Engineering a nanobody against the transcriptional regulator YhcF

The target is YhcF, a DNA-binding transcriptional regulator of the GntR family from Staphylococcaceae. The binder is a nanobody of 125 residues.

Target sequence: MSNLLNEKMPIYEQIRNWLADQIIDETLTEDDKIPSTNEIVTYFKVNHITVSKGVTELVDEGVLYKKRGVGMFVAEGAREKLLASRRQGFVENYLKPMLEEAKKLDLSESDIQKMIDKNGSESE

Starting binder: QVQLVESGGGLVQAGGSLRLSCAASGRTKRLKASGWFRQAPGKEREFVAAINLLINITYYADSVKGRFTISRDNAKNTVYLQMNSLKPEDTAVYYCAAALQFSDDYRDENWADYWGQGTQVTVSS

Predicted complex (target, then binder):
């Protein structure tokens, strides 16, 4: 297994997310060709079927489009679509778990806000 | 646009080594691939090596596999060709190439959007 991947999430989903991150970060933009399936297979050291599954999910979501015999390309509006999906997931995947743990630790909203202020400023 | 400038060419004895550099300048953010071609006198330009700039996967012509290594320094927008165990048949003008898209076949020079001016490599017996 590649050191770029972990065992906490299905491999195809990690590949899907890696491609999505390139689009969100604007490393890949509208009408850019993504790396070939063979290149992704080599990079992650995973099988072709697993890569194809991750790529196909992005095609089905309208994030990528296929040019038959040529490859996969970033669709118009892909970044906006991914951002909307990620923001919707932010509450469920990050905010709610954080608030649940905070409740277990007897942290108030004020305590959390102080933590945000301290750590937000330090990352600057 | 993008400008490519090669350097590091010269005269070397057979069995020796040279390192070529290709410095890219201008609007380099969107480059997806870079590579090297060479042209010996009276011959057609031929593929030497290429690198996928996102994931650093490399490709080589059979004639140079095991002897040449392509690499990059992203901070300097520079791609290198380390040439070891040089042979007289490696004598050629070496051209840097770069592209705005990934390719499925780097041997076909049609993938390249930008070309350098070339640097001479001469390998003597």
């Amino acid at each position: 297994m590649s050191n770029l991947l972990n065992e906490k999430m299905p491999i195809y989903e990690q590949i899907r997310n890696w491609l999505a991150d390139q689009i969100i970060d604007e490393t890949l933009t509208e009408d850019d060709k993504i790396p070939s399936t063979n290149e992704i297979v080599t990079y992650f050291k995973v099988n072709h079927i697993t890569v194809s599954k991750g790529v196909t999910e992005l095609v089905d979501e309208g994030v990528l489009y296929k040019k038959r015999g040529v490859g996969m390309f970033v669709a118009e509006g892909a970044r906006e679509k991914l951002l909307a999906s990620r923001r919707q997931g932010f509450v469920e995947n990050y905010l709610k778990p954080m608030l649940e743990e905070a409740k277990k630790l007897d942290l108030s909203e004020s305590d959390i806000q102080k933590m945000i202020d301290k750590n937000g400023s330090e990352s600057e | 646009q993008v400008q490519l400038v090669e350097s590091g060419g010269g005269l070397v004895q057979a069995g020796g080594s040279l390192r070529l550099s290709c410095a890219a300048s201008g609007r380099t953010k969107r480059l997806k691939a870079s590579g090297w071609f060479r042209q010996a006198p009276g011959k057609e330009r031929e593929f030497v090596a290429a690198i996928n700039l996102l994931i650093n996967i490399t490709y080589y012509a059979d004639s140079v596999k095991g002897r040449f290594t392509i690499s990059r320094d992203n901070a300097k927008n520079t791609v290198y060709l380390q040439m070891n165990s040089l042979k007289p048949e490696d004598t050629a003008v070496y051209y840097c190439a770069a592209a705005l898209q990934f390719s499925d076949d780097y041997r076909d020079e049609n993938w390249a959007d930008y070309w350098g001016q070339g640097t001479q490599v001469t390998v003597s017996s």

Residues are numbered sequentially along each chain, without an antibody numbering scheme. The site on the target includes the helical residues Trp18, Gln22, Glu39, Thr42 and Tyr43, together with much of the loop from Glu26 to Ser36.

In the binder's CDR1, Arg30 and Lys32 form salt bridges with target Asp32. In CDR2, Leu54, Ile55 and Ile57 lie against the helices, while Asn52 and Tyr59 hydrogen-bond to target Glu39. In CDR3, Gln101, Phe102 and Asp104 meet the target loop between Lys33 and Pro35.

Each design is made from, and compared with, the best one so far, called the parent. All structures and outcomes are computed, and none has been confirmed by experiment.

1. If I55F and F102A are applied together, binding is predicted to fall sharply. In the parent, Ile55 rests against target Trp18, Glu39 and Tyr43, and Phe102 covers target Ile34 and Pro35. The variant cannot be placed reliably on the target. Crowding at 55 or lost hydrophobic surface at 102 could be responsible, and this design does not separate them.

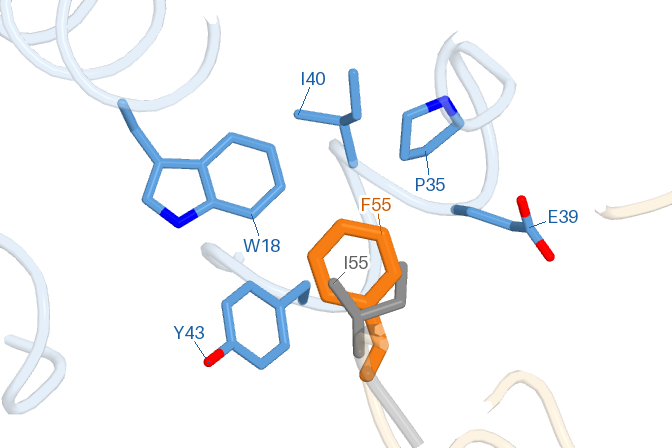
I55F near target Trp18, Glu39 and Tyr43, with the old side chain in gray, the new one in orange and target residues in blue. These views use one predicted model apiece and draw its polar contacts as dashes; only those that persist from model to model count as bonds in the text.

2. F102R with D104P makes predicted binding much weaker. The pair replaces the ring on target Ile34 and Pro35 with a positive charge and removes the carboxylate that pairs with target Lys33. Proline also restricts the CDR3 backbone. Any of these changes might matter, but no dependable complex emerges to show which.

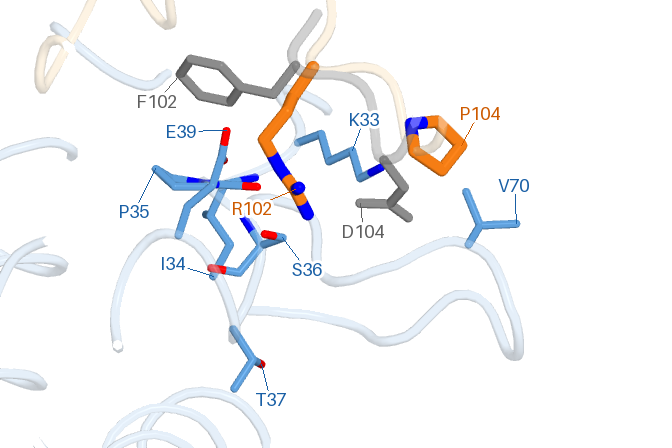
F102R and D104P laid onto the parent's pose, near target Lys33, Ile34 and Pro35.

3. F102T alone is likely a setback. The binding geometry again becomes uncertain. Threonine is short, polar and branched at its beta carbon, so it is probably a poor substitute for phenylalanine on the nonpolar surface of target Ile34 and Pro35.

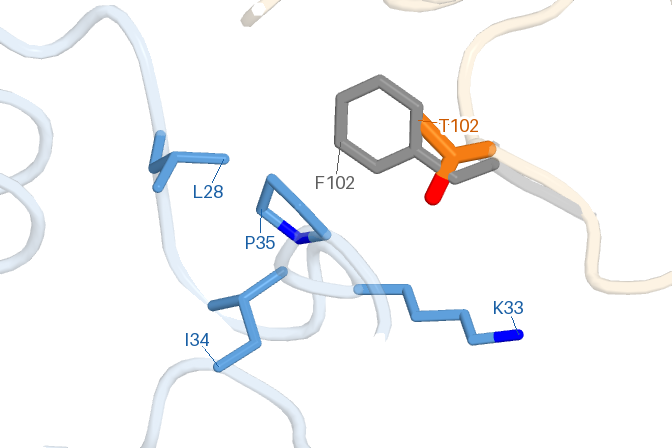
F102T beside target Leu28, Lys33, Ile34 and Pro35.

4. The binder with L54V is predicted to underperform the parent by a wide margin. Leu54 touches target Trp18 and Pro35, whereas the valine variant finds no well-defined position. Valine is also hydrophobic, so its shorter reach or its branching next to the backbone is the likelier cause.

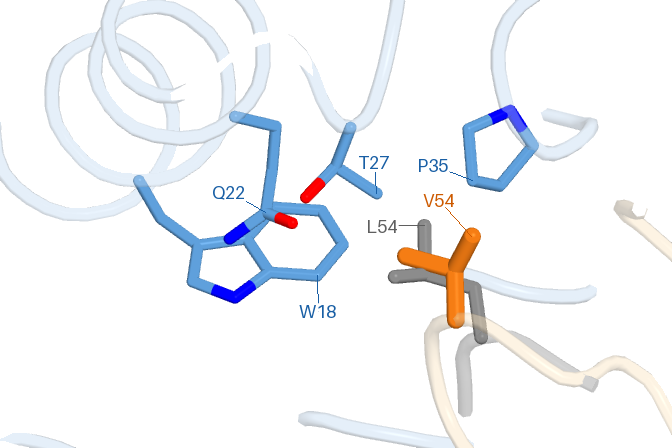
L54V beside target Trp18, Gln22, Thr27 and Pro35.

5. The L54M variant shows better predicted binding and becomes the parent. Methionine keeps leucine's contacts with target Trp18 and Pro35 and extends to Gln22 and Leu28. Taken with valine, this suggests that the position rewards reach: a long, flexible side chain can follow a surface that shorter, branched ones cover only in part.

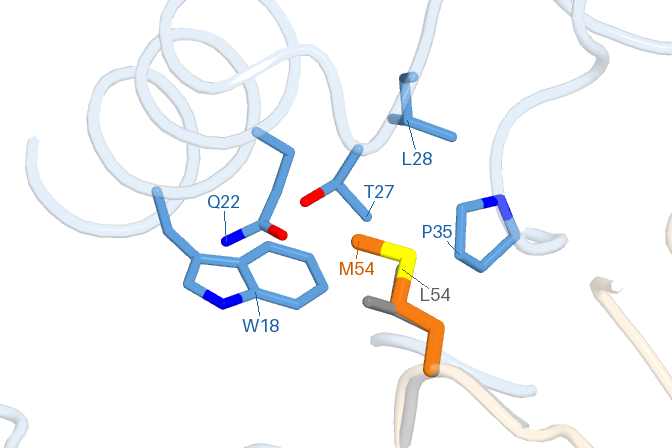
L54M among target Trp18, Gln22, Leu28 and Pro35.

6. If W111K is introduced in CDR3, binding is expected to go down. Neither residue makes lasting contact with the target. Elsewhere, binder Arg30 loses its salt bridge to target Asp32, and Tyr59 its packing against target Glu39. Binder Lys29 gains contacts with target Asp25 and Glu26, and binder Tyr106 a hydrogen bond to Glu39. The effect appears indirect, and these mixed changes do not settle its cause.

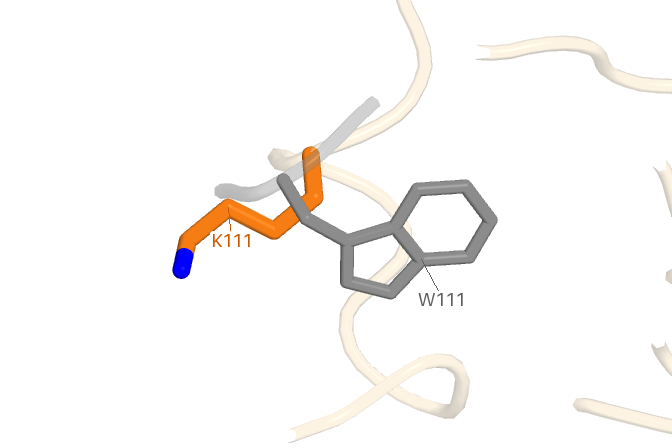
W111K, with no target residue close enough to be drawn.

7. S103Y makes computed binding weaker. This CDR3 position is peripheral: serine only grazes target Lys33, and tyrosine only brushes Glu39. However, the binder's neighbouring Asp104 trades its salt bridge with Lys33 for a hydrogen bond to target Ser36 and comes close to the negative Glu39. Binder Ile57 also loses contact with target Glu39 and Tyr43. Exchanging charge attraction for repulsion plausibly contributes to the decline.

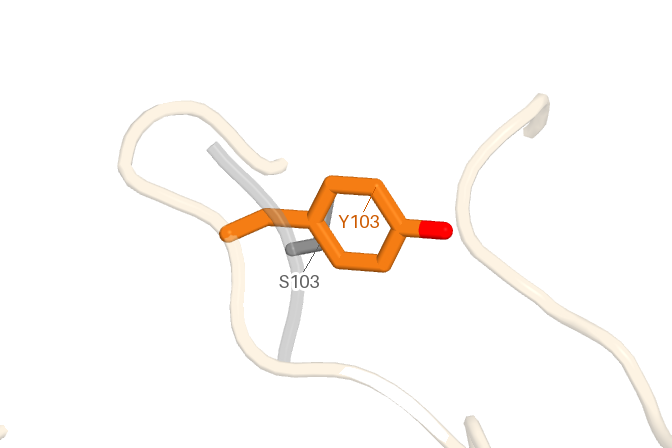
S103Y, with no target residue within drawing distance.

8. I55L is likely an improvement, and it joins L54M in the parent. Leucine retains the contacts with target Trp18, Glu39 and Tyr43 and adds Pro35, although binder Ile57 loses touch with Tyr43. Because leucine and isoleucine are isomers, the gain probably comes from shape, with the branch moved one carbon outward fitting this patch better.

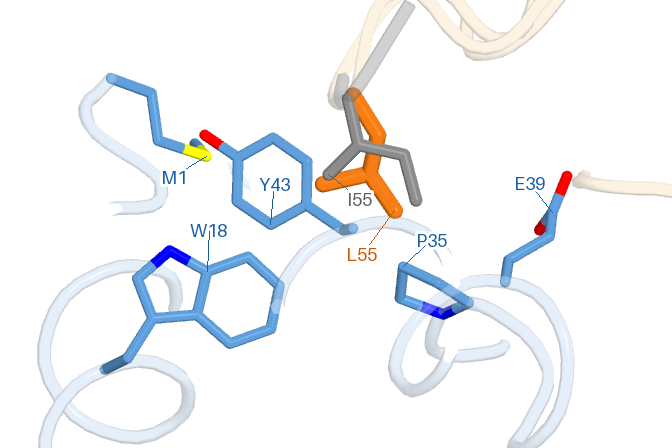
I55L among target Trp18, Pro35, Glu39 and Tyr43.

9. The binder with F102V is predicted to fall far short of the parent. Phe102 now lies along target Lys33, Ile34 and Pro35, and with valine no trustworthy arrangement is found. Valine resembles threonine in shape but is nonpolar, so hydrophobicity apparently cannot rescue a short, beta-branched residue here.

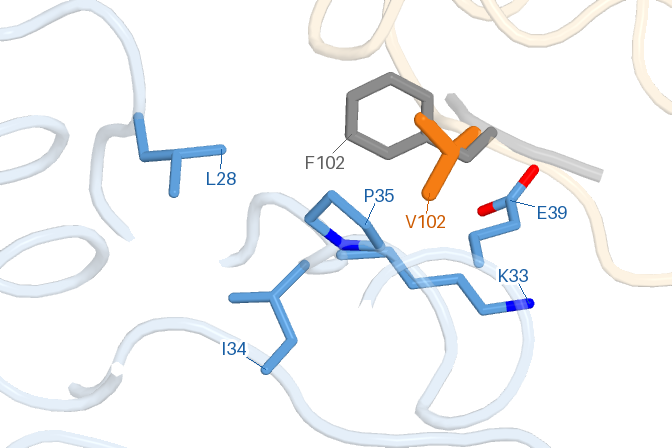
F102V near target Lys33, Ile34 and Pro35.

10. The F102Y variant shows poorer modelled binding. Tyrosine preserves the packing against target Lys33, Ile34 and Pro35, and its backbone adds a hydrogen bond to Lys33. The contacts therefore do not explain the loss. One possibility is the cost of bringing a hydroxyl group into a largely nonpolar setting.

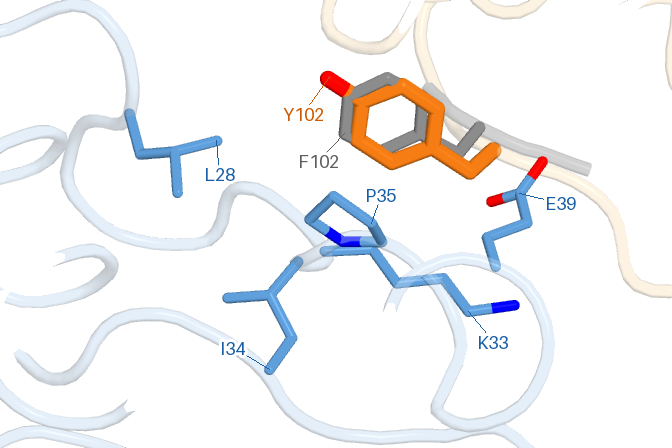
F102Y alongside target Lys33, Ile34 and Pro35.

11. If K29S and F102L are applied together, binding is predicted to go up, and both are carried forward. Position 29, in CDR1, has no persistent target contact before or after. Leu102 keeps only Pro35 of phenylalanine's partners, and binder Met54 leaves target Trp18. Meanwhile, hydrogen bonds form from binder Arg30 and Lys32 to the backbone of target Glu26 and Thr27, respectively, and from binder Gln101 to target Asp32. A better fit along this loop may explain the gain, but this design alone credits neither edit.

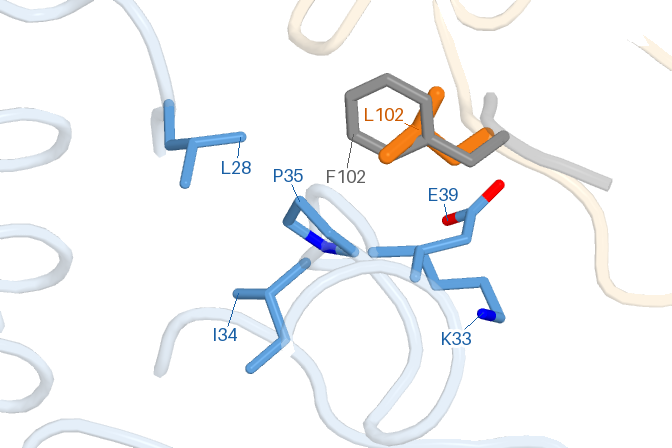
F102L near target Leu28, Lys33, Ile34 and Pro35.

12. W111K, repeated on the new parent, makes predicted binding essentially no different and is not kept. Position 111 still does not engage the target. Binder Tyr106 again gains a hydrogen bond to target Glu39, perhaps offsetting the loss of the salt bridge between binder Asp104 and target Lys33. Comparison with design 6 shows that an edit's computed effect can depend on the rest of the sequence.

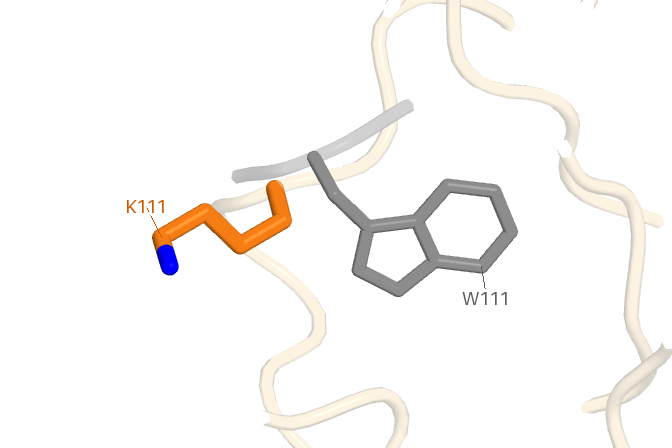
W111K, with no target residue near enough to appear.

13. L55W is likely a major setback. Leu55 sits among target Trp18, Pro35, Glu39 and Tyr43, while the tryptophan variant has no convincing placement. Its indole ring is probably too large for a space that accepts leucine and isoleucine, a reading also consistent with design 1.

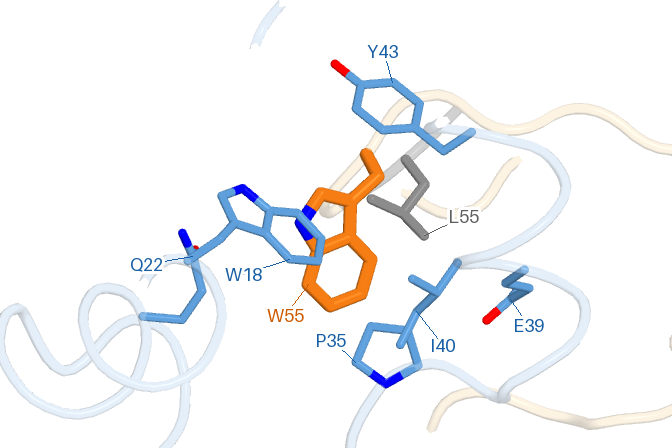
L55W near target Trp18, Pro35, Glu39 and Tyr43.

14. The binder with I57F is expected to underperform the parent badly. Phenylalanine touches target Glu39 and Thr42, as isoleucine does, and binder Leu55, Leu102 and Asp104 gain packing against target Ile40, Lys33 and Val70, respectively. Yet binder Gln101 loses its hydrogen bonds to target Asp32 and the Lys33 backbone, and the Asp104 salt bridge breaks. The larger ring may shift the binder, sacrificing polar contacts that the added packing cannot replace.

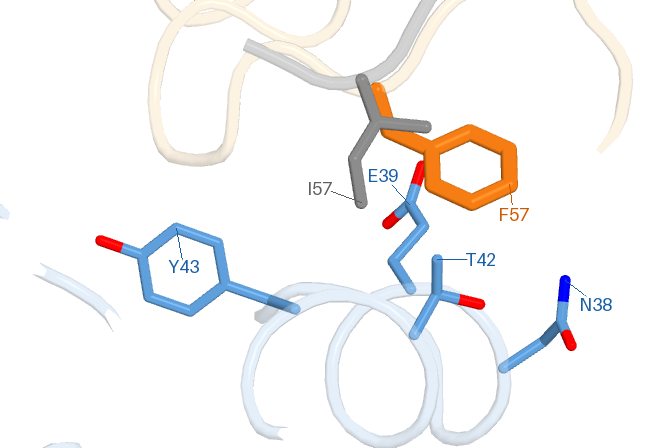
I57F beside target Asn38, Glu39, Thr42 and Tyr43.

15. The L102F variant shows roughly unchanged predicted binding, so leucine stays. The restored phenylalanine adds packing with target Ile34 and a backbone hydrogen bond to Lys33, and binder Met54 reaches target Met1 and Trp18. In exchange, binder Arg30 and Gln101 lose their hydrogen bonds to target Glu26 and Asp32. The near tie suggests that K29S contributes to the gain in design 11, although no direct contact explains how.

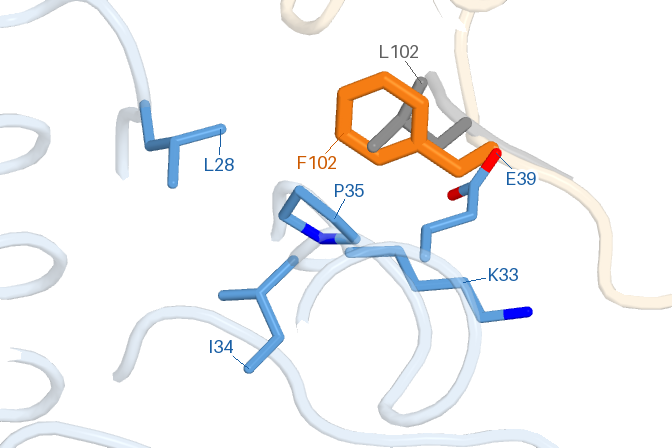
L102F beside target Lys33, Ile34 and Pro35.

16. If L55Q is applied, binding is predicted to drop steeply. Leucine's packing against target Trp18, Pro35, Glu39 and Tyr43 gives way to a complex too uncertain to interpret. Glutamine is similar in size, so the probable problem is polarity: its amide would have to shed water to enter a mostly hydrophobic patch.

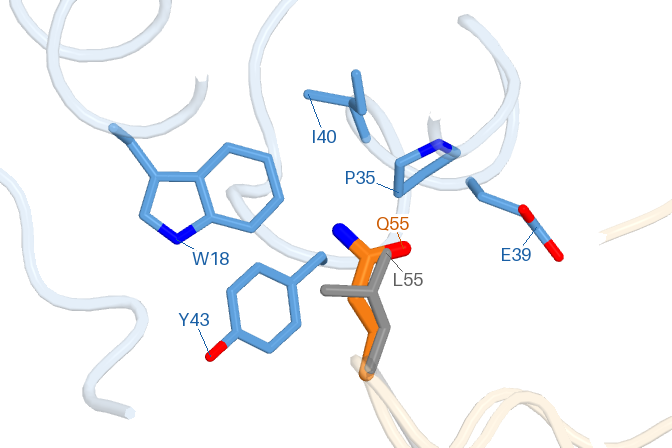
L55Q laid onto the parent's pose, near target Trp18, Pro35, Glu39 and Tyr43.

The best binder overall is design 11, which carries K29S, L54M, I55L and F102L. It is predicted to bind far better than the starting nanobody, and its interface is modelled with moderate confidence.

Final binder: QVQLVESGGGLVQAGGSLRLSCAASGRTSRLKASGWFRQAPGKEREFVAAINLMLNITYYADSVKGRFTISRDNAKNTVYLQMNSLKPEDTAVYYCAAALQLSDDYRDENWADYWGQGTQVTVSS

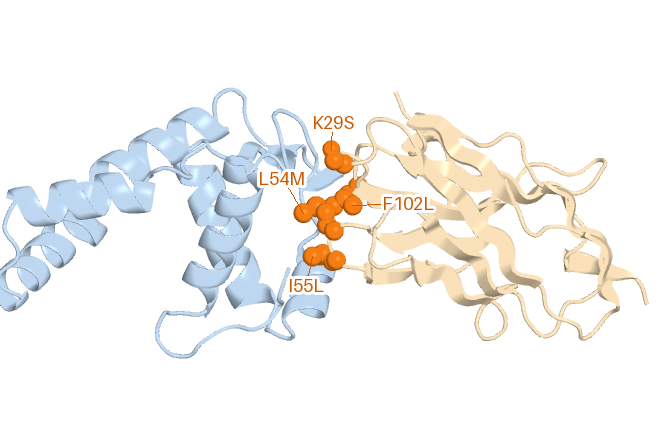
The whole final complex, with the target in pale blue, the binder in pale orange and side chains that differ from the start as orange spheres.

Against this target, the predictions favor a hydrophobic centre in which binder positions 54, 55 and 102 gather around target Pro35. Position 54 does best with the reach of methionine. Position 55 calls for a medium-sized aliphatic residue, with leucine ahead of isoleucine, and position 102 takes leucine or phenylalanine about equally. At 57, isoleucine is much preferred to phenylalanine against target Glu39 and Thr42.

Around this centre, the favored design keeps a polar rim. Binder Arg30 and Gln101 hydrogen-bond to the backbone of the target loop, Lys32 pairs with target Asp32, Asp104 pairs with target Lys33, and the binder's Asn52 and Tyr59 hydrogen-bond to target Glu39. Serine at 29 is worth retaining, though the evidence is indirect.

The predictions argue against short, beta-branched residues at 54 and 102, tyrosine at 102 or 103, and very bulky or polar residues at 55. Lysine at 111 offers no predicted benefit. Added bulk at the edge of the interface deserves particular care, since it can disturb the modelled hydrogen bonds and salt bridges of other residues.